Client: The site offers a binder small, mostly nonpolar side chains interspersed with hydroxyl groups and charges of both signs. How does a nanobody cover such a mixed surface while satisfying its polar groups? The target is the histone acetyltransferase Rv0428c-like SH3 domain-containing protein from Actinomycetes, possibly just one domain of it.

Target sequence: MYVVRITPADAGARVSIRRRVAGPLPLTDVVGELLSWTDHCLTIRTRDGSIVRVAETDLVAGRRVPPQPVRRSSSEQAAGQTEANPQ

Starting nanobody: QVQLVESGGGLVRPGGSLRLSCAASGSTSTMDIMGWYRQAPGKQRELVARIFISGRAKYADSVKGRFTISRDNAKNAVYLQMNSLKPEDTAVYYCNAMLFTGRELDYWGQGTQVTVSS

Structure prediction before any mutation:
Amino acid sequence: MYVVRITPADAGARVSIRRRVAGPLPLTDVVGELLSWTDHCLTIRTRDGSIVRVAETDLVAGRRVPPQPVRRSSSEQAAGQTEANPQ
Amino acid sequence: QVQLVESGGGLVRPGGSLRLSCAASGSTSTMDIMGWYRQAPGKQRELVARIFISGRAKYADSVKGRFTISRDNAKNAVYLQMNSLKPEDTAVYYCNAMLFTGRELDYWGQGTQVTVSS
């Protein structure tokens, strides 16, 4: 069951959304920073810097997700530590 | 049309504080993102902080813990409280605002000088 768990108040958070697209089979997912949700449109910046616009009527599911891991600073905490795999 | 007017820059000694203000006039819409960039002589302009319409803020690593960004959505205004200033913070600070209306609209102020010097 698909649920939209985000609102315009989540602008600035990292989100994962599922939306309808044209074509024979698709829902597709977009993961990125929610830049704006105004005028019934979501604007999301993906990791590669691309801007994706999603009409609210095509939005099928959505949730906040954890921030993208940073390559440089992952080792600063001691996890058992830490040595995140950079790349 | 839309104009960003910065204020609050000046000369301050290391360890001092300044508060920058910027308001967007001429817009009937609340800005989706407002923020501050800075440019020191001979360097590329860099993001200092930005704040989304939601109130969520993001900071450059070099200013975390010393600077606080805030906004007043009703006034279309953004503020930067700068504490524990260092000579390395010396730069022209630019207000930036973005509005998404089916296309991306990107507005810039003229800049305000911040100088941190003994």

Consultant: The structures and binding changes here are all computed, not measured in the lab. Numbering runs sequentially along each chain, with no antibody scheme. Every mutation is in the binder, and each mutant is built on and compared with the best design so far, the incumbent.

Initially, the binder's CDR1 residues D32 and I33 sit against the target's strand at S36 and L35, where CDR3's F100 joins them. CDR2 covers the target's A9 to A13 and reaches E33.

Client: Is F52->L a gain-of-affinity substitution?

Consultant: No, predicted affinity falls sharply. F52, in CDR2, lies across the target's A11, G12, E33 and L35, and with leucine no reliable bound arrangement emerges. Alanine and glycine leave a shallow surface that a broad, flat ring probably covers better than a branched chain.

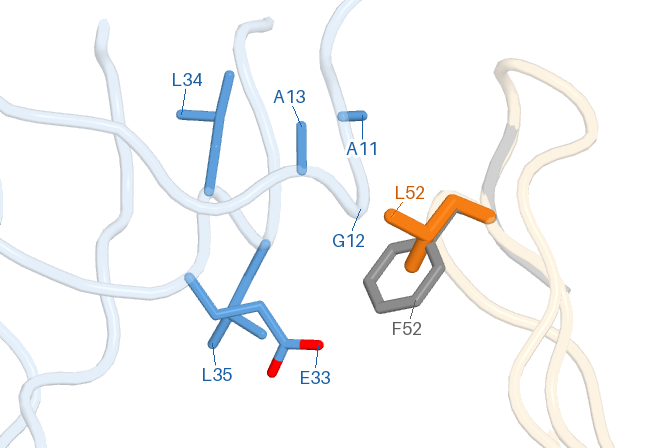
F52->L is laid onto the earlier pose near target A11, G12, E33 and L35, with the old side chain gray, the new one orange and target residues blue. Here and below, any dashes link polar atoms that lie close in one sampled model; the text follows the consensus of the predictions, so the two can differ.

Client: Could you help me understand how F100->L affects recognition of the target?

Consultant: Predicted recognition suffers. F100 rests on the target's L35, S36 and T43, and its backbone hydrogen-bonds to T38. Leucine retains only the L35 and S36 contacts, the binder shifts, and its D32 loses a hydrogen bond to S36. Hydrophobicity alone seems insufficient without the ring's reach.

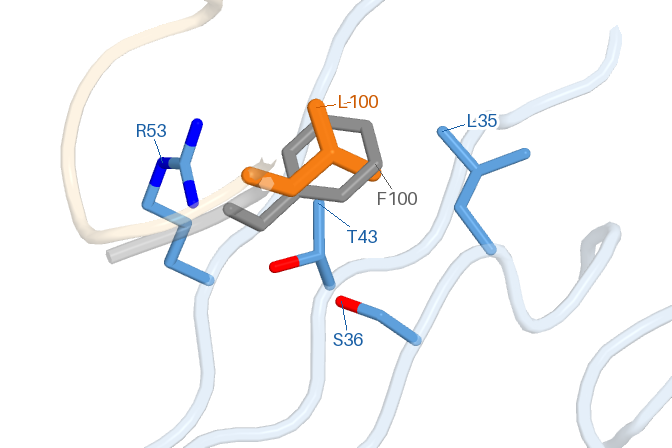
F100->L is shown with target L35, S36, T43 and R53.

Client: Would I33->T tighten or loosen the grip?

Consultant: Loosen it greatly, by prediction. I33 in CDR1 presses against the target's L35, and the threonine mutant finds no convincing pose. Threonine keeps the branching but is shorter and carries a hydroxyl, likely a poor match for a leucine partner.

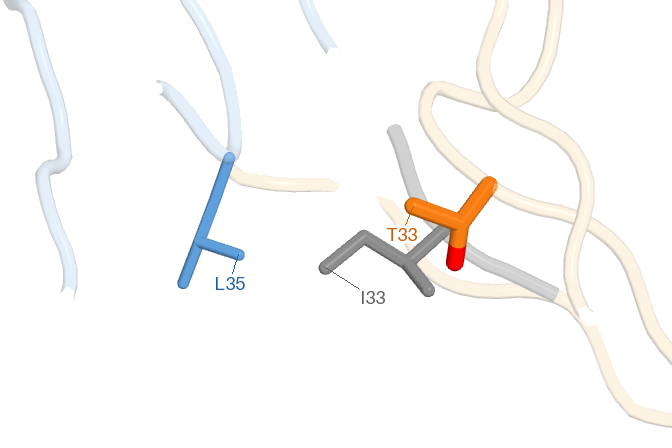
I33->T is shown beside target L35.

Client: Tell me what L105->Y does to affinity.

Consultant: It leaves computed affinity about the same. The pose moves, but neither side chain at this CDR3 position keeps hold of the target, so the incumbent stays.

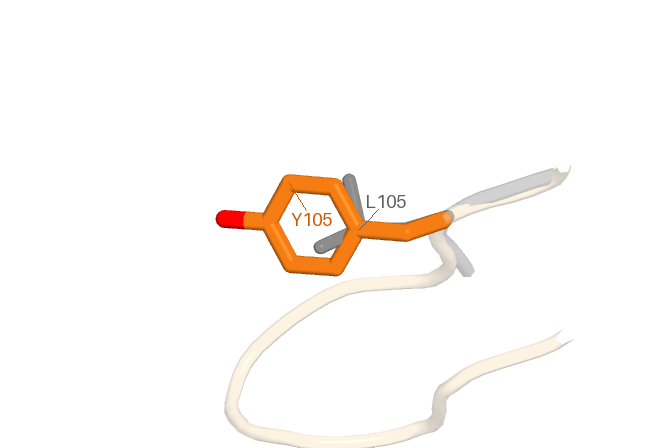
L105->Y is shown with the old binder laid onto the new pose and no target residue close enough to draw.

Client: Where does the R50->H mutant stand relative to the incumbent?

Consultant: Behind it in predicted binding. R50 in CDR2 forms a salt bridge with the target's E33, despite lying near the target's positive R45. Histidine, shorter and mostly neutral, makes no lasting contact. The bridge appears to be worth more than relief from that repulsion.

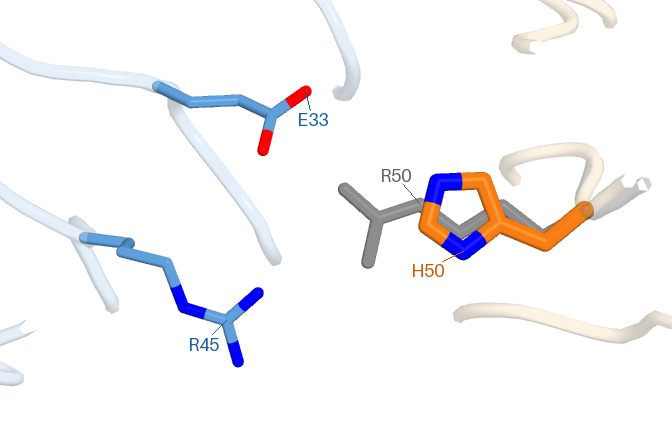
R50->H is shown with target E33 and R45.

Client: Do I53->L, T101->Q, L105->Y and D106->S together give a gain of affinity?

Consultant: Yes, predicted affinity improves, and all four enter the new incumbent. As the pose shifts, binder position 53 in CDR2 goes from grazing the target's A11 to grazing T38. In CDR3, Q101 brushes the target's D39 much as threonine did, while positions 105 and 106 still have no stable partner. These contacts don't explain the gain, and no single mutation can take credit. L105->Y alone made little difference.

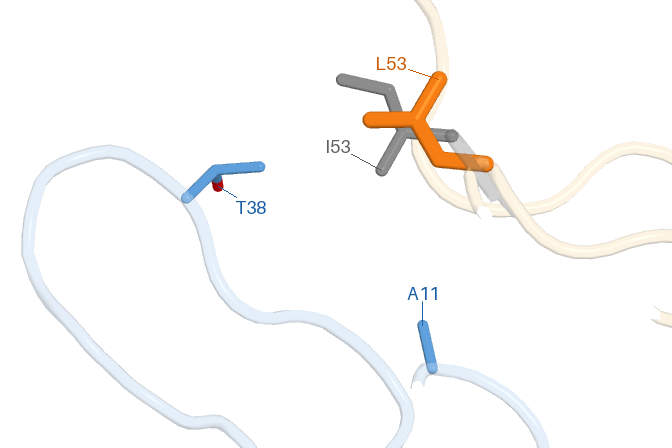
I53->L is shown with target A11 and T38.

Client: How does S54->H affect recognition?

Consultant: Recognition is predicted to improve, so histidine is carried forward. Serine at this CDR2 position touches the target's A9 and A11 and hydrogen-bonds to the A11 backbone. Histidine instead lies against P8 and A9 in the target's short helix. The binder's R56 takes up bonding to the A11 backbone and K58 settles against G12, although F52 loses touch with E33. Plausibly, the ring adds packing against proline while a neighbour supplies the displaced hydrogen bond.

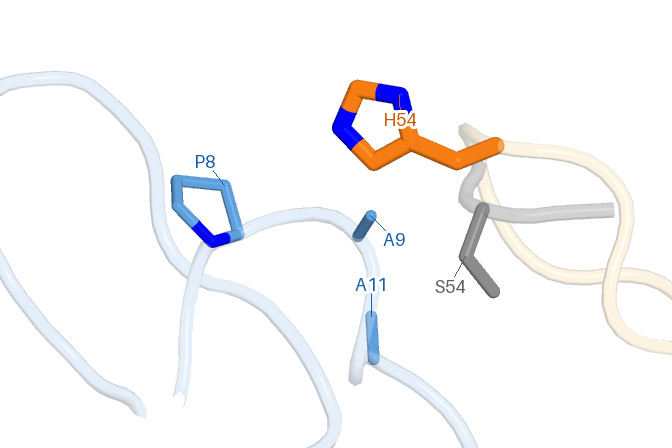
S54->H is shown with target P8, A9 and A11.

Client: Would T28->S tighten or loosen the grip?

Consultant: Likely neither, in the predictions. Removing this CDR1 methyl group comes with a shift in pose, but neither residue engages the target consistently. T28 stays.

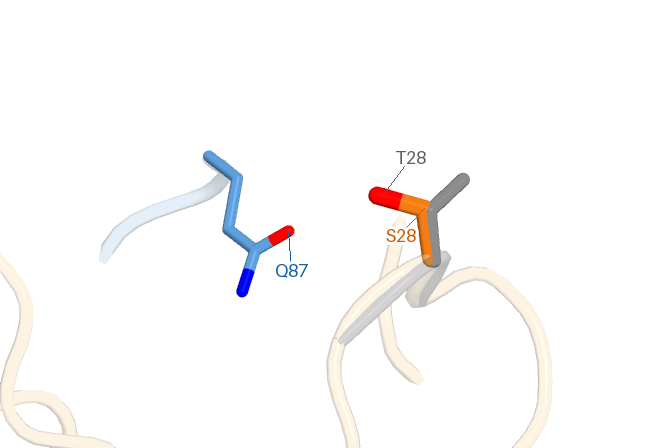
T28->S is shown near target Q87, with the old binder laid onto the new pose.

Client: What does S29->F do to affinity?

Consultant: Expected affinity is essentially unchanged, and S29 stays. The binder repositions, yet the added CDR1 ring finds no more of a partner than serine does.

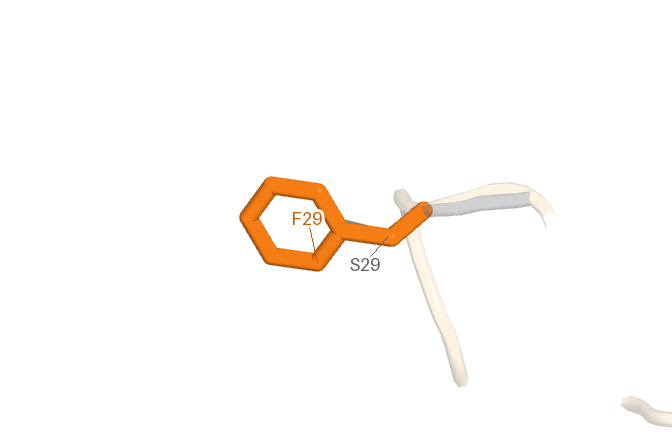
S29->F is shown with the old binder laid onto the new pose and no target residue within drawing range.

Client: Would you tell me where G102->P stands against the incumbent?

Consultant: Ahead in predicted binding, making it the new incumbent. Glycine and proline alike only skim the target's R53, but the pose changes around them. The binder's F100 gains a backbone hydrogen bond to R53, and Q101 now nestles against the target's D39 and C41, while binder D32 loses its hydrogen bond to S36. Proline restricts the backbone, so it may hold CDR3 in a shape that presents its neighbours better.

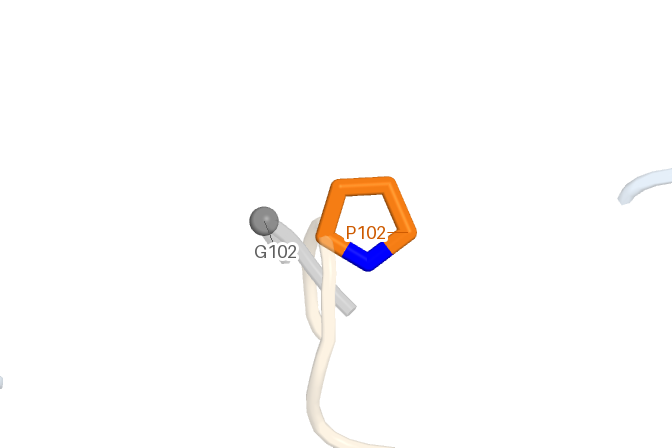
G102->P is shown with the old binder laid onto the new pose and no target residue near enough to include.

Client: Is D32->K a gain-of-affinity substitution?

Consultant: No, it reduces predicted affinity severely. D32 still sits against the target's S36, and with lysine no dependable complex emerges. Greater length or reversed charge could be responsible, and this mutant cannot separate the two.

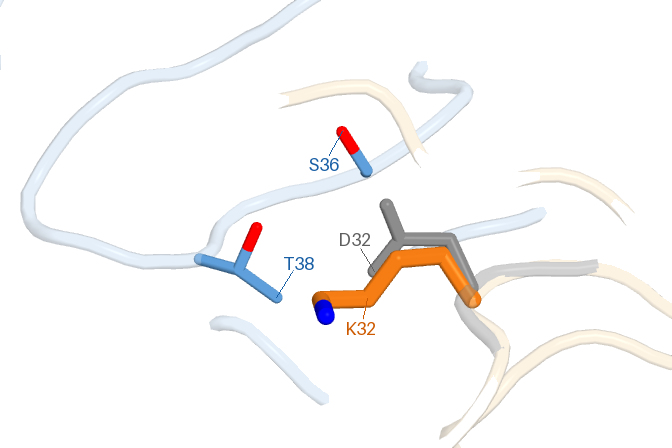
D32->K is laid onto the earlier pose beside target S36 and T38.

Client: I wonder what E104->V does to recognition.

Consultant: Modelled recognition looks much the same, so E104 remains. This CDR3 glutamate lies near the target's E83, a like charge. Valine removes that pairing and lightly touches the target's R53 in a shifted pose, suggesting that the repulsion costs little.

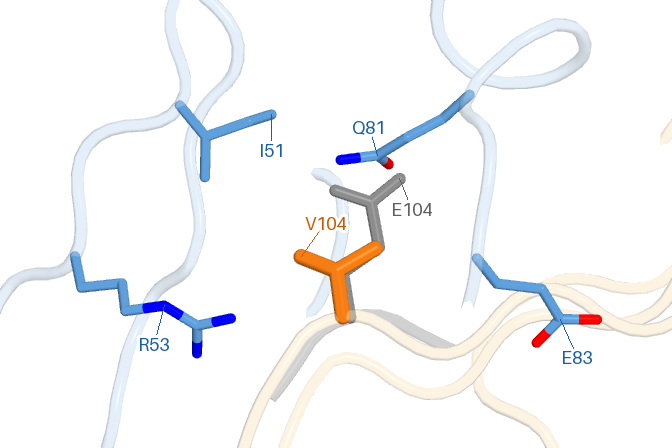
E104->V is shown with target I51, R53, Q81 and E83.

Client: Does Y105->K make the grip tighter or looser?

Consultant: Probably neither, as computed. The pose shifts, but lysine, like tyrosine, forms no persistent contact, so its charge has no steady partner. Y105 is kept.

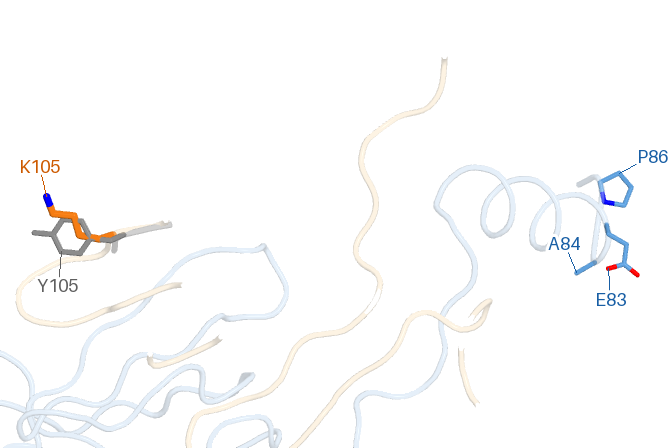
Y105->K is shown with target E83, A84 and P86.

Client: Tell me what T30->P, D32->N, Q101->S and E104->V together do to affinity.

Consultant: They lower predicted affinity greatly. Binder position 30 in CDR1 has no regular contact before or after. N32 stays against the target's S36 and adds a hydrogen bond to T38. S101 touches and hydrogen-bonds to the target's D39 but gives up glutamine's contact with C41. V104 grazes the target's R53 and A84, and in the shifted pose the binder's P102 backbone bonds to R53.

New hydrogen bonds evidently don't guarantee a better design. E104->V was harmless alone, but the loss cannot be pinned on any one mutation.

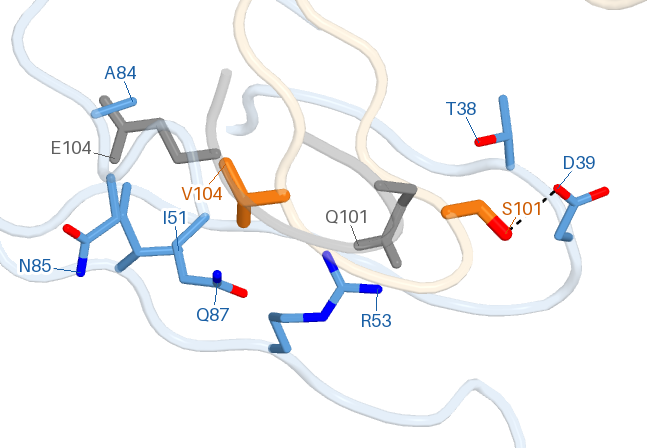
Q101->S and E104->V are shown with target residues including T38, D39, I51, R53 and A84.

Client: Where does a mutant with D32->N, L53->E, F100->N and S106->A stand?

Consultant: Far behind the incumbent in predicted binding. The binder's N32 keeps the contact with target S36, its E53 brushes T38 as leucine did, and A106 remains unengaged. N100 hydrogen-bonds to the target's S36 and retains the contacts with S36, T43 and R53, but no longer covers L35. The pose shifts, with binder H54 bonding to the target's P8 backbone, E104 meeting I51, and Q101 leaving D39.

Losing the ring is a reasonable suspect, given F100->L, though it isn't isolated here. D32->N is also shared with the previous mutant, without having been tried alone.

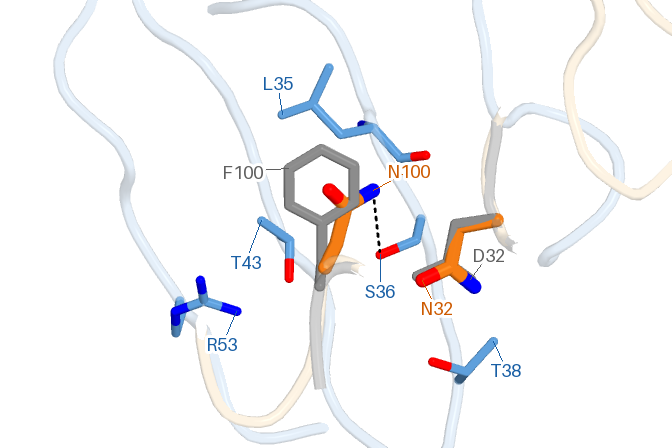
F100->N and D32->N are shown with target L35, S36, T38, T43 and R53, the old binder laid onto the new pose.

Client: Does Y105->F bring a gain of affinity?

Consultant: No, predicted affinity hardly changes, and tyrosine stays. The pose moves, but the ring has no fixed partner with or without its hydroxyl. Leucine, lysine and phenylalanine have each proved comparable to tyrosine here.

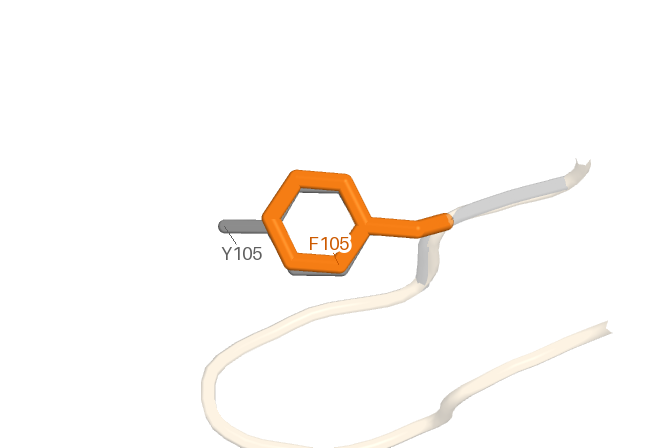
Y105->F is shown with the old binder laid onto the new pose and no target residue close enough to appear.

Client: Help me understand the effect of Y107->Q on recognition.

Consultant: Computed recognition is essentially the same, and Y107 is retained. Although the binder shifts, neither residue at this end of CDR3 holds onto the target, so removing the ring sacrifices no contact.

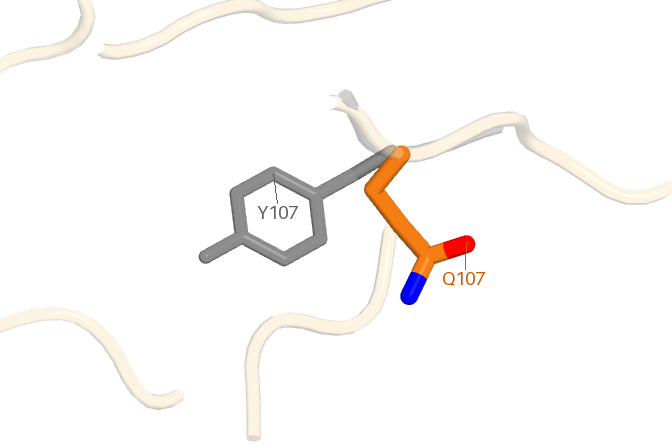
Y107->Q is shown with the old binder laid onto the new pose and no target residue near enough to draw.

Client: Would H54->N tighten or loosen the grip?

Consultant: The prediction is a looser grip. Asparagine still touches the target's A9 and hydrogen-bonds to the backbones of A9 and A11, but it abandons P8. The pose shifts, and the binder's R56 loses its salt bridge to D10. Serine and asparagine both bond to the backbone and both trail histidine, which suggests that reaching the proline matters more.

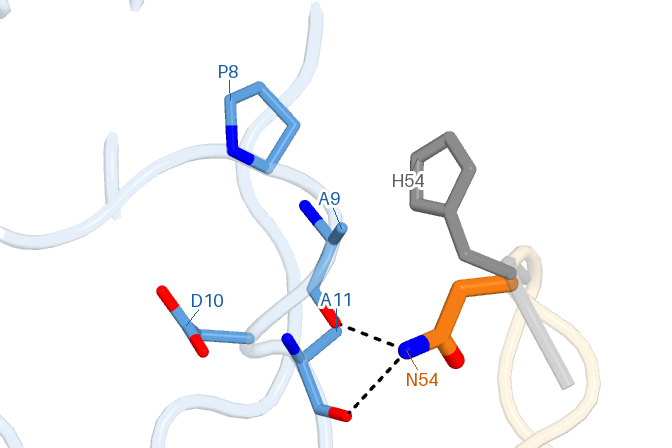
H54->N is shown with target P8, A9, D10 and A11.

Client: And what does F100->Q do to affinity?

Consultant: It lowers predicted affinity steeply. Glutamine sustains none of phenylalanine's contacts with the target's L35, S36, T43 and R53. As the binder shifts, its R50 loses the salt bridge to E33 and its Q101 leaves D39. The ring seems to anchor the wider interface, a job leucine does partly and a flexible, polar chain does poorly.

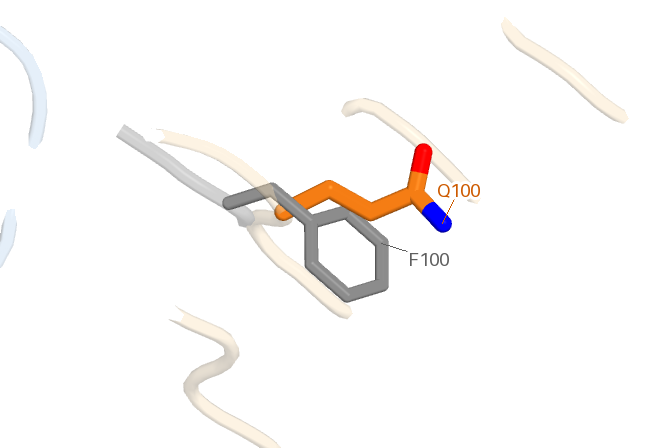
F100->Q is shown with the old binder laid onto the new pose and no target residue within drawing range.

Client: Which design is best overall?

Consultant: The incumbent carrying I53->L, S54->H, T101->Q, G102->P, L105->Y and D106->S. Its predicted binding is far better than the starting design's, and its interface is modelled with confidence.

Final nanobody: QVQLVESGGGLVRPGGSLRLSCAASGSTSTMDIMGWYRQAPGKQRELVARIFLHGRAKYADSVKGRFTISRDNAKNAVYLQMNSLKPEDTAVYYCNAMLFQPREYSYWGQGTQVTVSS

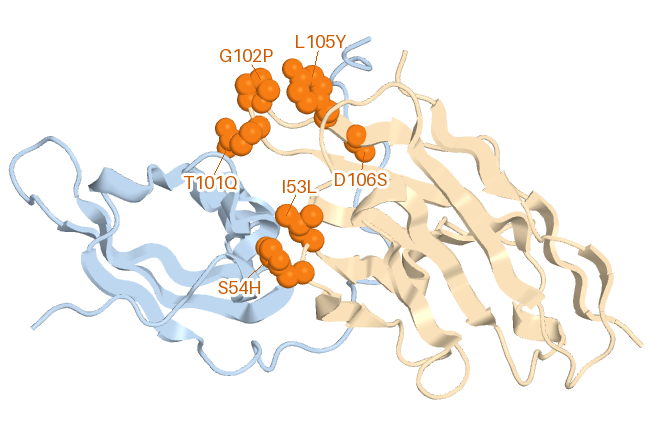
The whole final complex has the target in pale blue, the binder in pale orange and the side chains that differ from the start as orange spheres.

Client: So what does this target want from a binder?

Consultant: The predictions favor nonpolar cover around the target's L35: binder I33 beside it, the F52 ring extending over A11 and G12, and the F100 ring extending over S36 and T43. They favor histidine at binder position 54, against the target's P8 and A9, and a long, positive side chain at 50 to pair with E33. The binder's R56 and K58 add salt bridges to the target's D10 and E33, though neither was varied. In CDR3, proline at 102 is preferred, probably for positioning the F100 backbone and Q101.

They argue against shrinking either phenylalanine, putting polar residues at binder positions 33 or 100, replacing D32 with lysine, or trading ring packing for extra hydrogen bonds. The single mutations tried at binder positions 28, 29, 104, 105 and 107 make little predicted difference.